# Substitutions in an antibody Fv against an HTH LytTR-type domain-containing protein

The target is an HTH LytTR-type domain-containing protein from Bacteroidaceae.

Target sequence (residues cited without a prefix): MKKFVELKTVEKGNVLVNVNHIVSIESLTDDTLRILLVGSSKDSSMLYYTVSESTETMKRKLWELLL

Starting Fv (heavy chain H: and light chain L:, each numbered sequentially): VH: QVQLVQSGAEVKKPGASVKVSCKASGYTFTFYLINWMRQAPGQGLEWMGWIIVRNGRTTYADKFQGRVTFTLDTSISTAYMELSRLRSDDTAVYYCARFTFFYPPTDDSDIWGQGTLVTVSS VL: DVVMTQSPLSLPVTLGQPASISCRSSQSLVDINDHTFLHWYLQKPGQSPQLLIYEASNRFSGVPDRFSGSGSGTDFTLKISRVEAEDVGVYYCMQTRQLPFTFGQGTKLEIK

Predicted structure:
Amino acid sequence: MKKFVELKTVEKGNVLVNVNHIVSIESLTDDTLRILLVGSSKDSSMLYYTVSESTETMKRKLWELLL
Amino acid sequence: QVQLVQSGAEVKKPGASVKVSCKASGYTFTFYLINWMRQAPGQGLEWMGWIIVRNGRTTYADKFQGRVTFTLDTSISTAYMELSRLRSDDTAVYYCARFTFFYPPTDDSDIWGQGTLVTVSS
Amino acid sequence: DVVMTQSPLSLPVTLGQPASISCRSSQSLVDINDHTFLHWYLQKPGQSPQLLIYEASNRFSGVPDRFSGSGSGTDFTLKISRVEAEDVGVYYCMQTRQLPFTFGQGTKLEIK
Repeated sequence: MKKFVELKTVEKGNVLVNVNHIVSIESLTDDTLRILLVGSSKDSSMLYYTVSESTETMKRKLWELLL
Repeated sequence: QVQLVQSGAEVKKPGASVKVSCKASGYTFTFYLINWMRQAPGQGLEWMGWIIVRNGRTTYADKFQGRVTFTLDTSISTAYMELSRLRSDDTAVYYCARFTFFYPPTDDSDIWGQGTLVTVSS
Repeated sequence: DVVMTQSPLSLPVTLGQPASISCRSSQSLVDINDHTFLHWYLQKPGQSPQLLIYEASNRFSGVPDRFSGSGSGTDFTLKISRVEAEDVGVYYCMQTRQLPFTFGQGTKLEIK
């Protein structure tokens, strides 16, 4: 079963994202992250969200889902 | 202080393989991905693919699929690119790079290795 | 694949004069969140490429403010307000909107 995480994005509000599509998570500020996604299709299009969370909180969320 | 250091120049015959190393220092290696590019003499840059260091997943550009392999040794913070069945048009400088396109951290956004010249000649 | 077309390919410039480099993509580089995946690099003679501008218009840390980027969608421009001797090299635009990542052909800037 694929795993999903809910992101609090600036662009679209709360968004449910497939963890397998996350390429990178990078700190923008103490409370803001940039999350790069790649599509699973043959297009392999890139998309990013700006997320209103700390790096520490996001690392814990993703770490728990990947275990 | 953040840097990627690549292995030295190589001269190869057609049909051989080459393996280029890329050693990372000054940052947490497993938090990022490593891209590989090449640049033929007097030509532009070409993206070959990437490896996600956290889990070892690779994506290869279609042109190189089947001839290139990216690997890691995380114990020494090193990435490798191996290109097989070399042809003369594989002569190029090969670069590894850690891309970060999203924010301007103080000084660790985009880091390129110094490049590795691979010459393929008969 | 997204084709990136730069012009001019050769750009001789007098010191202290402005320079402008165009980059056109075969597809939009803007995602559904209005983020732009277009970046500019400078490769100085004998060196690796270095980032100048990310996301079309944002100067990377330490890049002089005489460099500016602009554009939208498929048409992008890098401008140098006053060219200095250290600006010599080859300028590349690169898209990271979709795989494979692709570069423009390069614009060689020289002092004449």

Structures and binding effects come from a computer model that scores the interface, not from experiments.

## L:phenylalanine 37 to tyrosine

The substitution adds a hydroxyl to L:Phe37 in CDR-L1, which rests against Leu36, Met46, Leu47 and Tyr48. The variant is predicted to bind more tightly than the starting Fv and becomes the template for further substitutions.

L:Tyr37 gives up Leu36 and Leu47 but keeps Met46 and Tyr48, and it hydrogen-bonds to the Tyr48 backbone. Satisfying a polar group on this strand probably outweighs the lost packing.

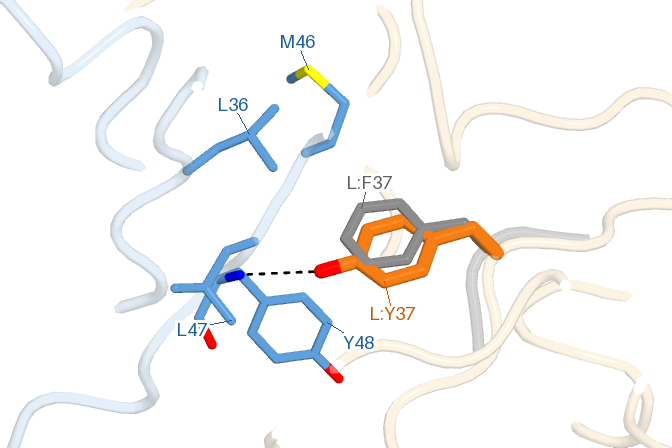
L:phenylalanine 37 (gray) to tyrosine (orange), with target Leu36, Met46, Leu47 and Tyr48 in blue. Each close-up shows one of several predicted models, with close polar atoms joined by dashes; only those that persist from model to model count as bonds in the text.

## H:phenylalanine 31 to lysine, H:phenylalanine 102 to tyrosine, L:histidine 35 to asparagine, L:glutamine 98 to lysine

H:Phe31 pairs backbones with Ile25 and contacts Ile25, Thr55 and Lys59. H:Phe102 lies against Glu26, Leu28 and Arg34. L:His35 hydrogen-bonds to Glu11 and touches Tyr48, while L:Gln98 grazes Ser44 through Met46.

This variant is far inferior by the score and is dropped. The model cannot place it reliably. Lost aromatic packing at H:31 may contribute, but the four effects cannot be separated.

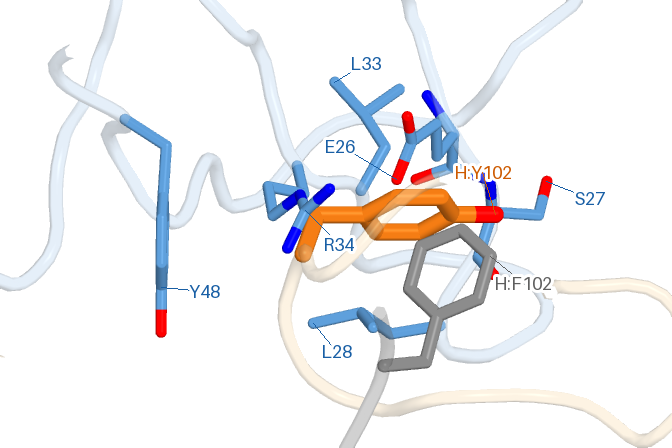
H:phenylalanine 102 to tyrosine, overlaid on the template's pose near Glu26, Leu28 and Arg34.

## H:serine 109 to threonine

Threonine adds a methyl group to H:Ser109, a CDR-H3 residue with no consistent target contact. The result is predicted to bind much more weakly, so the template stays. No dependable pose emerges, and the contacts do not explain the loss.

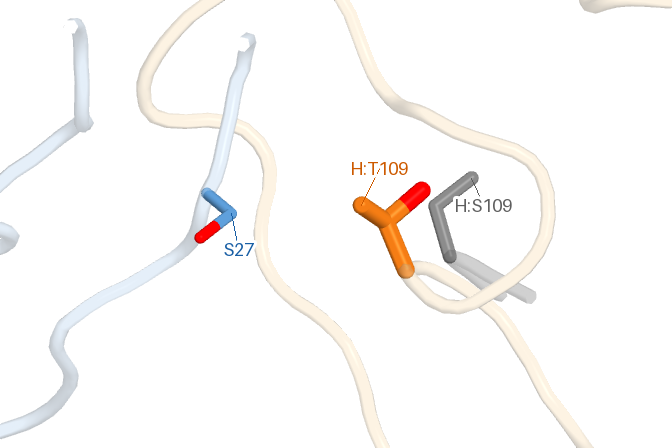
H:serine 109 to threonine, overlaid on the template's pose with Ser27.

## L:arginine 97 to threonine

L:Arg97 in CDR-L3 hydrogen-bonds to the Met46 backbone through both its main chain and its side chain. With threonine here, the design is far inferior by the score, and arginine is kept. The variant's placement is uncertain. A short, branched side chain probably cannot reach as arginine does, and it may also disturb the backbone pairing.

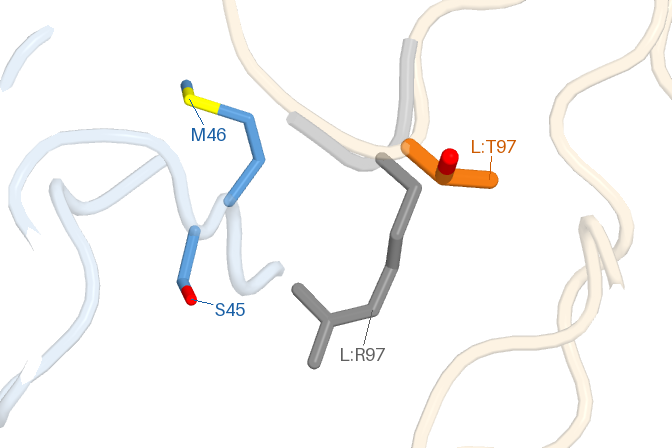
L:arginine 97 to threonine beside Ser45 and Met46.

## H:tyrosine 32 to glutamate, H:phenylalanine 101 to tyrosine, H:phenylalanine 102 to serine, L:histidine 35 to asparagine

All three heavy-chain rings meet Glu26, H:Phe101 only lightly, and H:Phe102 also covers Leu28 and Arg34. L:His35 contacts Glu11 and Tyr48. The combination is predicted to bind more weakly and is set aside.

H:Tyr101 and H:Ser102 hydrogen-bond to Glu26 through their backbones, and H:Glu32 just brushes Val23. L:Asn35 stays against Tyr48 but bonds to Arg34 instead of Glu11. L:Asp31 gains a bond to the Tyr48 backbone, while L:Glu55 loses Tyr48. The new polar contacts apparently do not repay the lost packing.

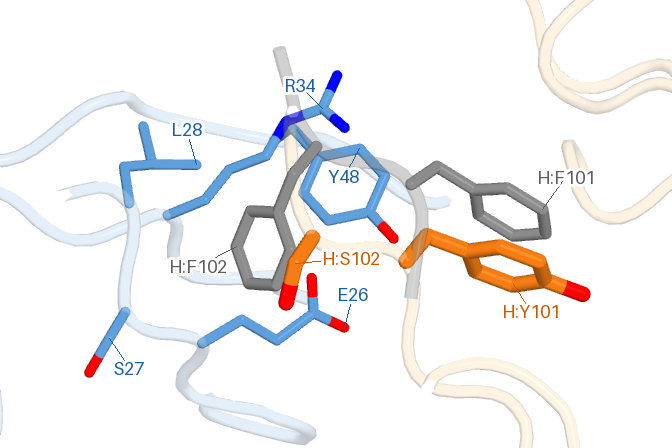
H:phenylalanine 102 to serine and H:phenylalanine 101 to tyrosine, with Glu26, Leu28 and Arg34.

## H:phenylalanine 31 to lysine, H:tyrosine 32 to glycine, H:phenylalanine 102 to tyrosine, L:histidine 35 to asparagine

In the template, H:Phe31 sits against Ile25, Thr55 and Lys59, and H:Tyr32 against Glu26. H:Phe102 covers Glu26, Leu28 and Arg34, and L:His35 meets Glu11 and Tyr48.

Much weaker binding is predicted, and none of the substitutions is kept. The model finds no convincing arrangement. Removing two neighboring rings from CDR-H1, one for flexible glycine, could loosen that loop, although the other changes may matter too.

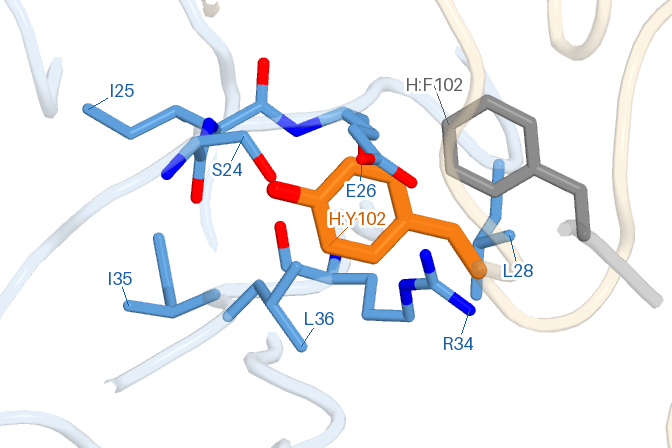
H:phenylalanine 102 to tyrosine, superposed on the template's pose with Glu26, Arg34, Ile35 and Leu36.

## H:phenylalanine 31 to histidine

Here H:Phe31 changes alone, exchanging the ring that contacts Ile25, Thr55 and Lys59 for a smaller, more polar one. By the score, the variant is far inferior, so phenylalanine stays.

H:His31 hardly reaches Ile25, the backbone pairing disappears and the Fv shifts. This suggests that a hydrophobic ring helps hold CDR-H1 against the target strand, which also fits both variants with lysine here.

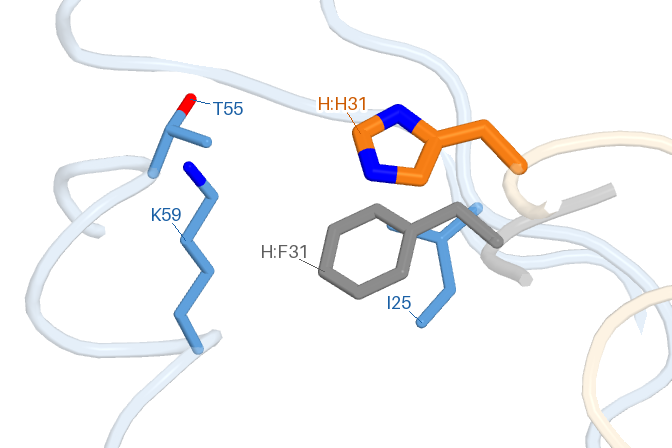
H:phenylalanine 31 to histidine among Ile25, Thr55 and Lys59.

## H:leucine 33 to isoleucine

H:Leu33 in CDR-H1, which leans on Val23, is replaced by its isomer. Predicted binding is about the same, and the template keeps leucine. H:Ile33 also contacts Val23, so this hydrophobic spot seems to accept either branching pattern.

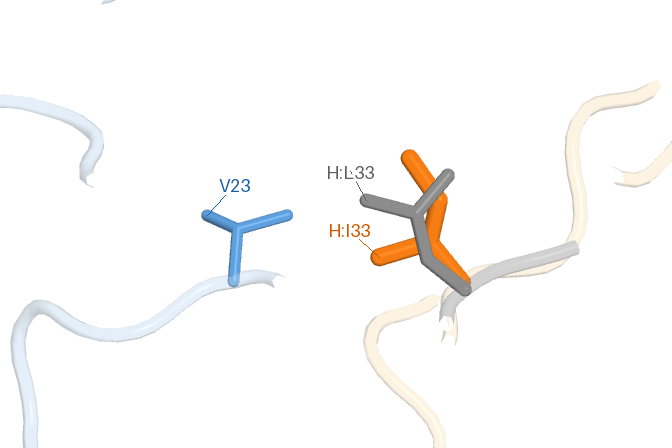
H:leucine 33 to isoleucine next to Val23.

## H:tyrosine 32 to histidine, H:phenylalanine 99 to glutamate, H:phenylalanine 101 to arginine, L:asparagine 33 to aspartate

H:Tyr32 rests on Glu26, which H:Phe99 and H:Phe101 only skim. L:Asn33 fits among Glu11, Leu47 and Tyr49 and hydrogen-bonds to the Tyr48 backbone.

The variant is far inferior by the score and is discarded. It has no trustworthy pose. Aspartate could repel Glu11, or two new charges could disrupt CDR-H3, but neither effect is isolated.

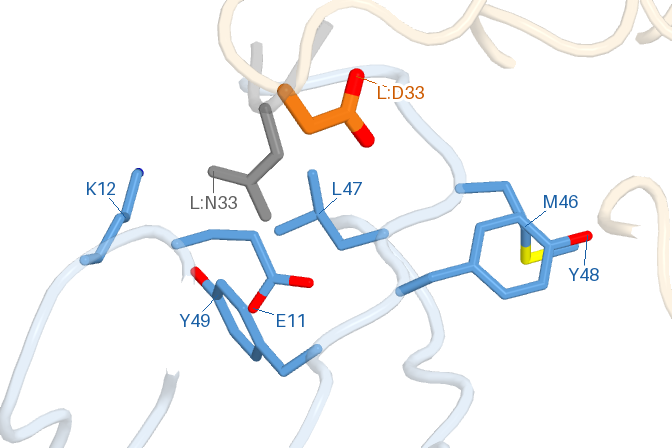
L:asparagine 33 to aspartate, with Glu11, Lys12, Leu47, Tyr48 and Tyr49.

## H:threonine 28 to aspartate

This substitution puts a negative charge in place of H:Thr28, a CDR-H1 residue in marginal contact with Lys59. The variant is predicted to bind far more weakly, leaving the template unchanged. A salt bridge might seem plausible, but the model settles on no reliable complex. So faint an original contact does not explain the loss.

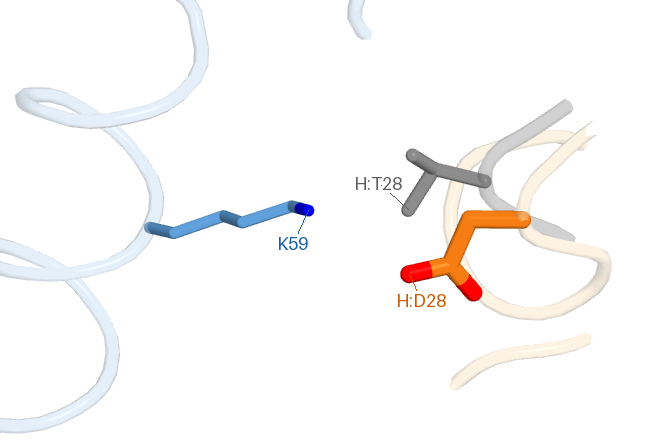
H:threonine 28 to aspartate, overlaid on the template's pose near Lys59.

## H:arginine 54 to phenylalanine

H:Arg54 in CDR-H2 hydrogen-bonds to the backbones of Val19 and Ile22. The phenylalanine variant is superior by the score and becomes the template.

H:Phe54 gives up those bonds and settles against Leu66 on a target helix. Covering this nonpolar surface is probably worth more than bonds made by a flexible arginine in competition with water.

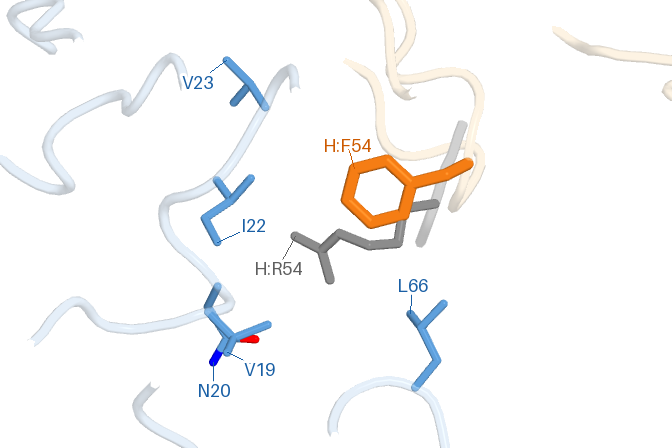
H:arginine 54 to phenylalanine, with Val19, Ile22 and Leu66.

## H:phenylalanine 54 to aspartate, H:phenylalanine 101 to glutamate, L:histidine 35 to alanine, L:threonine 96 to methionine

H:Phe54 covers Leu66, and L:His35 engages Glu11 and Tyr48. H:Phe101 and L:Thr96 lightly touch Arg34 and Met46, respectively.

The prediction is for much weaker binding, and the template stands. Without a credible pose, the cause is uncertain. Burying aspartate against Leu66 would likely be costly, and alanine cannot reproduce histidine's bond to Glu11.

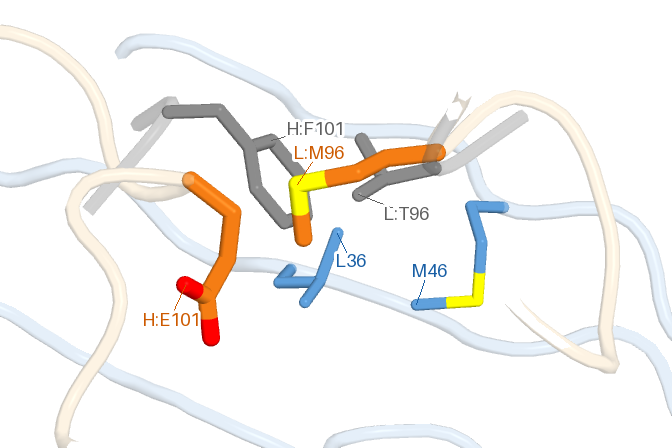
H:phenylalanine 101 to glutamate and L:threonine 96 to methionine, overlaid on the template's pose with Leu36 and Met46.

## H:tyrosine 32 to glycine, H:tyrosine 103 to glycine, L:asparagine 33 to isoleucine, L:leucine 99 to isoleucine

H:Tyr32 grazes Val23, Ser24 and Glu26, while H:Tyr103 lies on Glu26 and Arg34. L:Asn33 contacts Glu11 and Tyr49 and bonds to the Tyr48 backbone. L:Leu99 touches Val38, Ser44 and Met46, pairing backbones with Ser44.

By the score this variant is far inferior, and it is not kept. The Fv docks differently: H:Gly32 pairs with the Val10 backbone, L:Ile33 meets Leu36 and Met46, H:Gly103 skims Leu47, and L:Ile99 brushes Leu28 and Thr29. Losing two rings and a polar anchor together may undo the original fit.

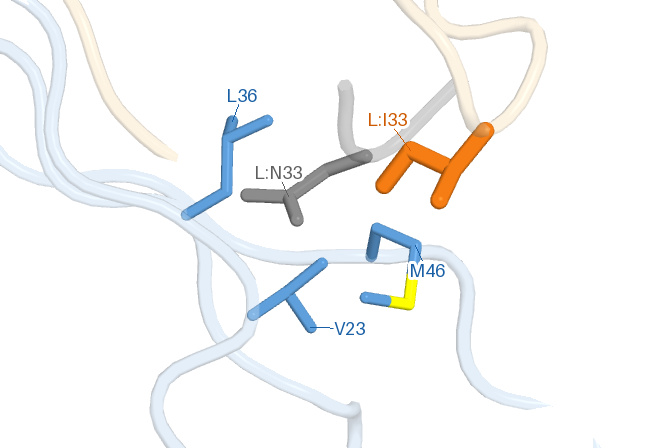
L:asparagine 33 to isoleucine, with the template laid onto the variant's pose near Val23, Leu36 and Met46.

## H:isoleucine 52 to leucine, H:serine 109 to threonine, L:isoleucine 32 to threonine, L:threonine 96 to valine

H:Ile52 contacts Val23, and L:Ile32 contacts Leu47. L:Thr96 just reaches Met46, and H:Ser109 has no stable partner on the target. This variant is predicted to bind more tightly, and all four substitutions enter the template.

H:Leu52 and L:Val96 keep their predecessors' contacts. L:Thr32 leaves Leu47 and bonds through its backbone to Lys12, while H:Thr109 grazes Glu26. In CDR-H3, H:Phe102 gains Ile35, and the backbones of H:Tyr103 and H:Pro104 bond to Tyr48 and Arg34, respectively. L:Glu55 loses its packing against Tyr48.

A better-seated CDR-H3 may explain the gain, but no single substitution can take the credit. H:Thr109 was strongly unfavorable alone in an earlier template, so its effect may depend on context.

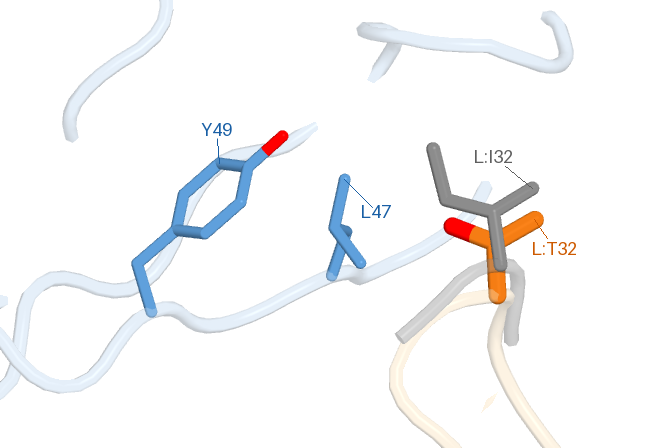
L:isoleucine 32 to threonine beside Leu47 and Tyr49.

## L:glutamate 55 to serine

L:Glu55 in CDR-L2 hydrogen-bonds to Tyr48. The serine variant is roughly level with the template by the score, and glutamate is retained. L:Ser55 makes no lasting target contact, which suggests that the bond contributes little.

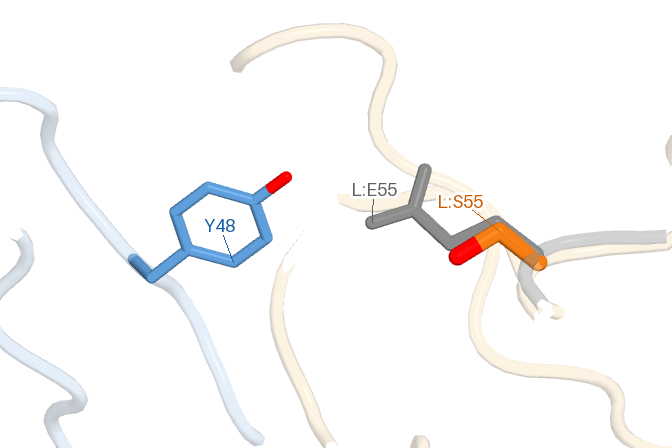
L:glutamate 55 to serine near Tyr48.

## The resulting design

The best design overall is: VH: QVQLVQSGAEVKKPGASVKVSCKASGYTFTFYLINWMRQAPGQGLEWMGWILVFNGRTTYADKFQGRVTFTLDTSISTAYMELSRLRSDDTAVYYCARFTFFYPPTDDTDIWGQGTLVTVSS VL: DVVMTQSPLSLPVTLGQPASISCRSSQSLVDTNDHTYLHWYLQKPGQSPQLLIYEASNRFSGVPDRFSGSGSGTDFTLKISRVEAEDVGVYYCMQVRQLPFTFGQGTKLEIK

It carries H:Leu52, H:Phe54, H:Thr109, L:Thr32, L:Tyr37 and L:Val96. It is far superior to the starting Fv by the score, although confidence in its modelled interface is only moderate.

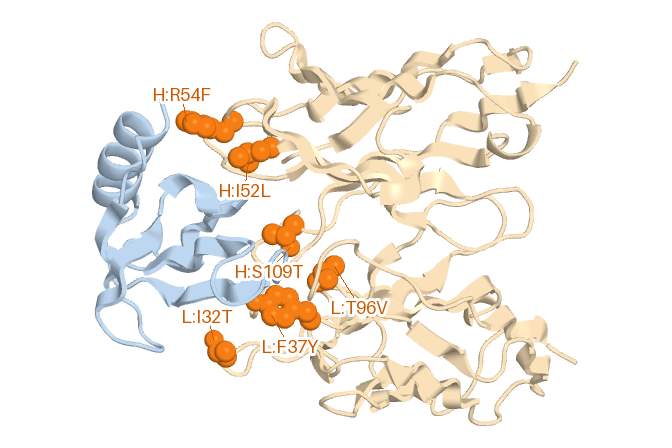
The final complex, with the target in pale blue, the Fv in pale orange and the substituted side chains as orange spheres.

## What this target wants from a binder

Along the strand from Met46 to Tyr49, the predictions favor hydrogen bonds to the target backbone. L:Tyr37 combines one with aromatic packing, L:Arg97 supplies a long polar side chain, and L:Asn33 offers a neutral amide beside Glu11. L:Leu99 extends the backbone pairing to Ser44.

Around Val23, Ile25 and the helix bearing Trp63 and Leu66, they favor hydrophobic side chains: phenylalanine at H:31 and H:54, with leucine or isoleucine at H:33 and H:52. H:Phe102 covers Glu26, Arg34 through Leu36, and Tyr48, though its importance is never tested alone.

The predictions argue against polar or charged replacements for H:Phe31, threonine at L:97, aspartate at H:28, and removing several interface rings at once. By contrast, L:55 tolerates serine despite the lost hydrogen bond.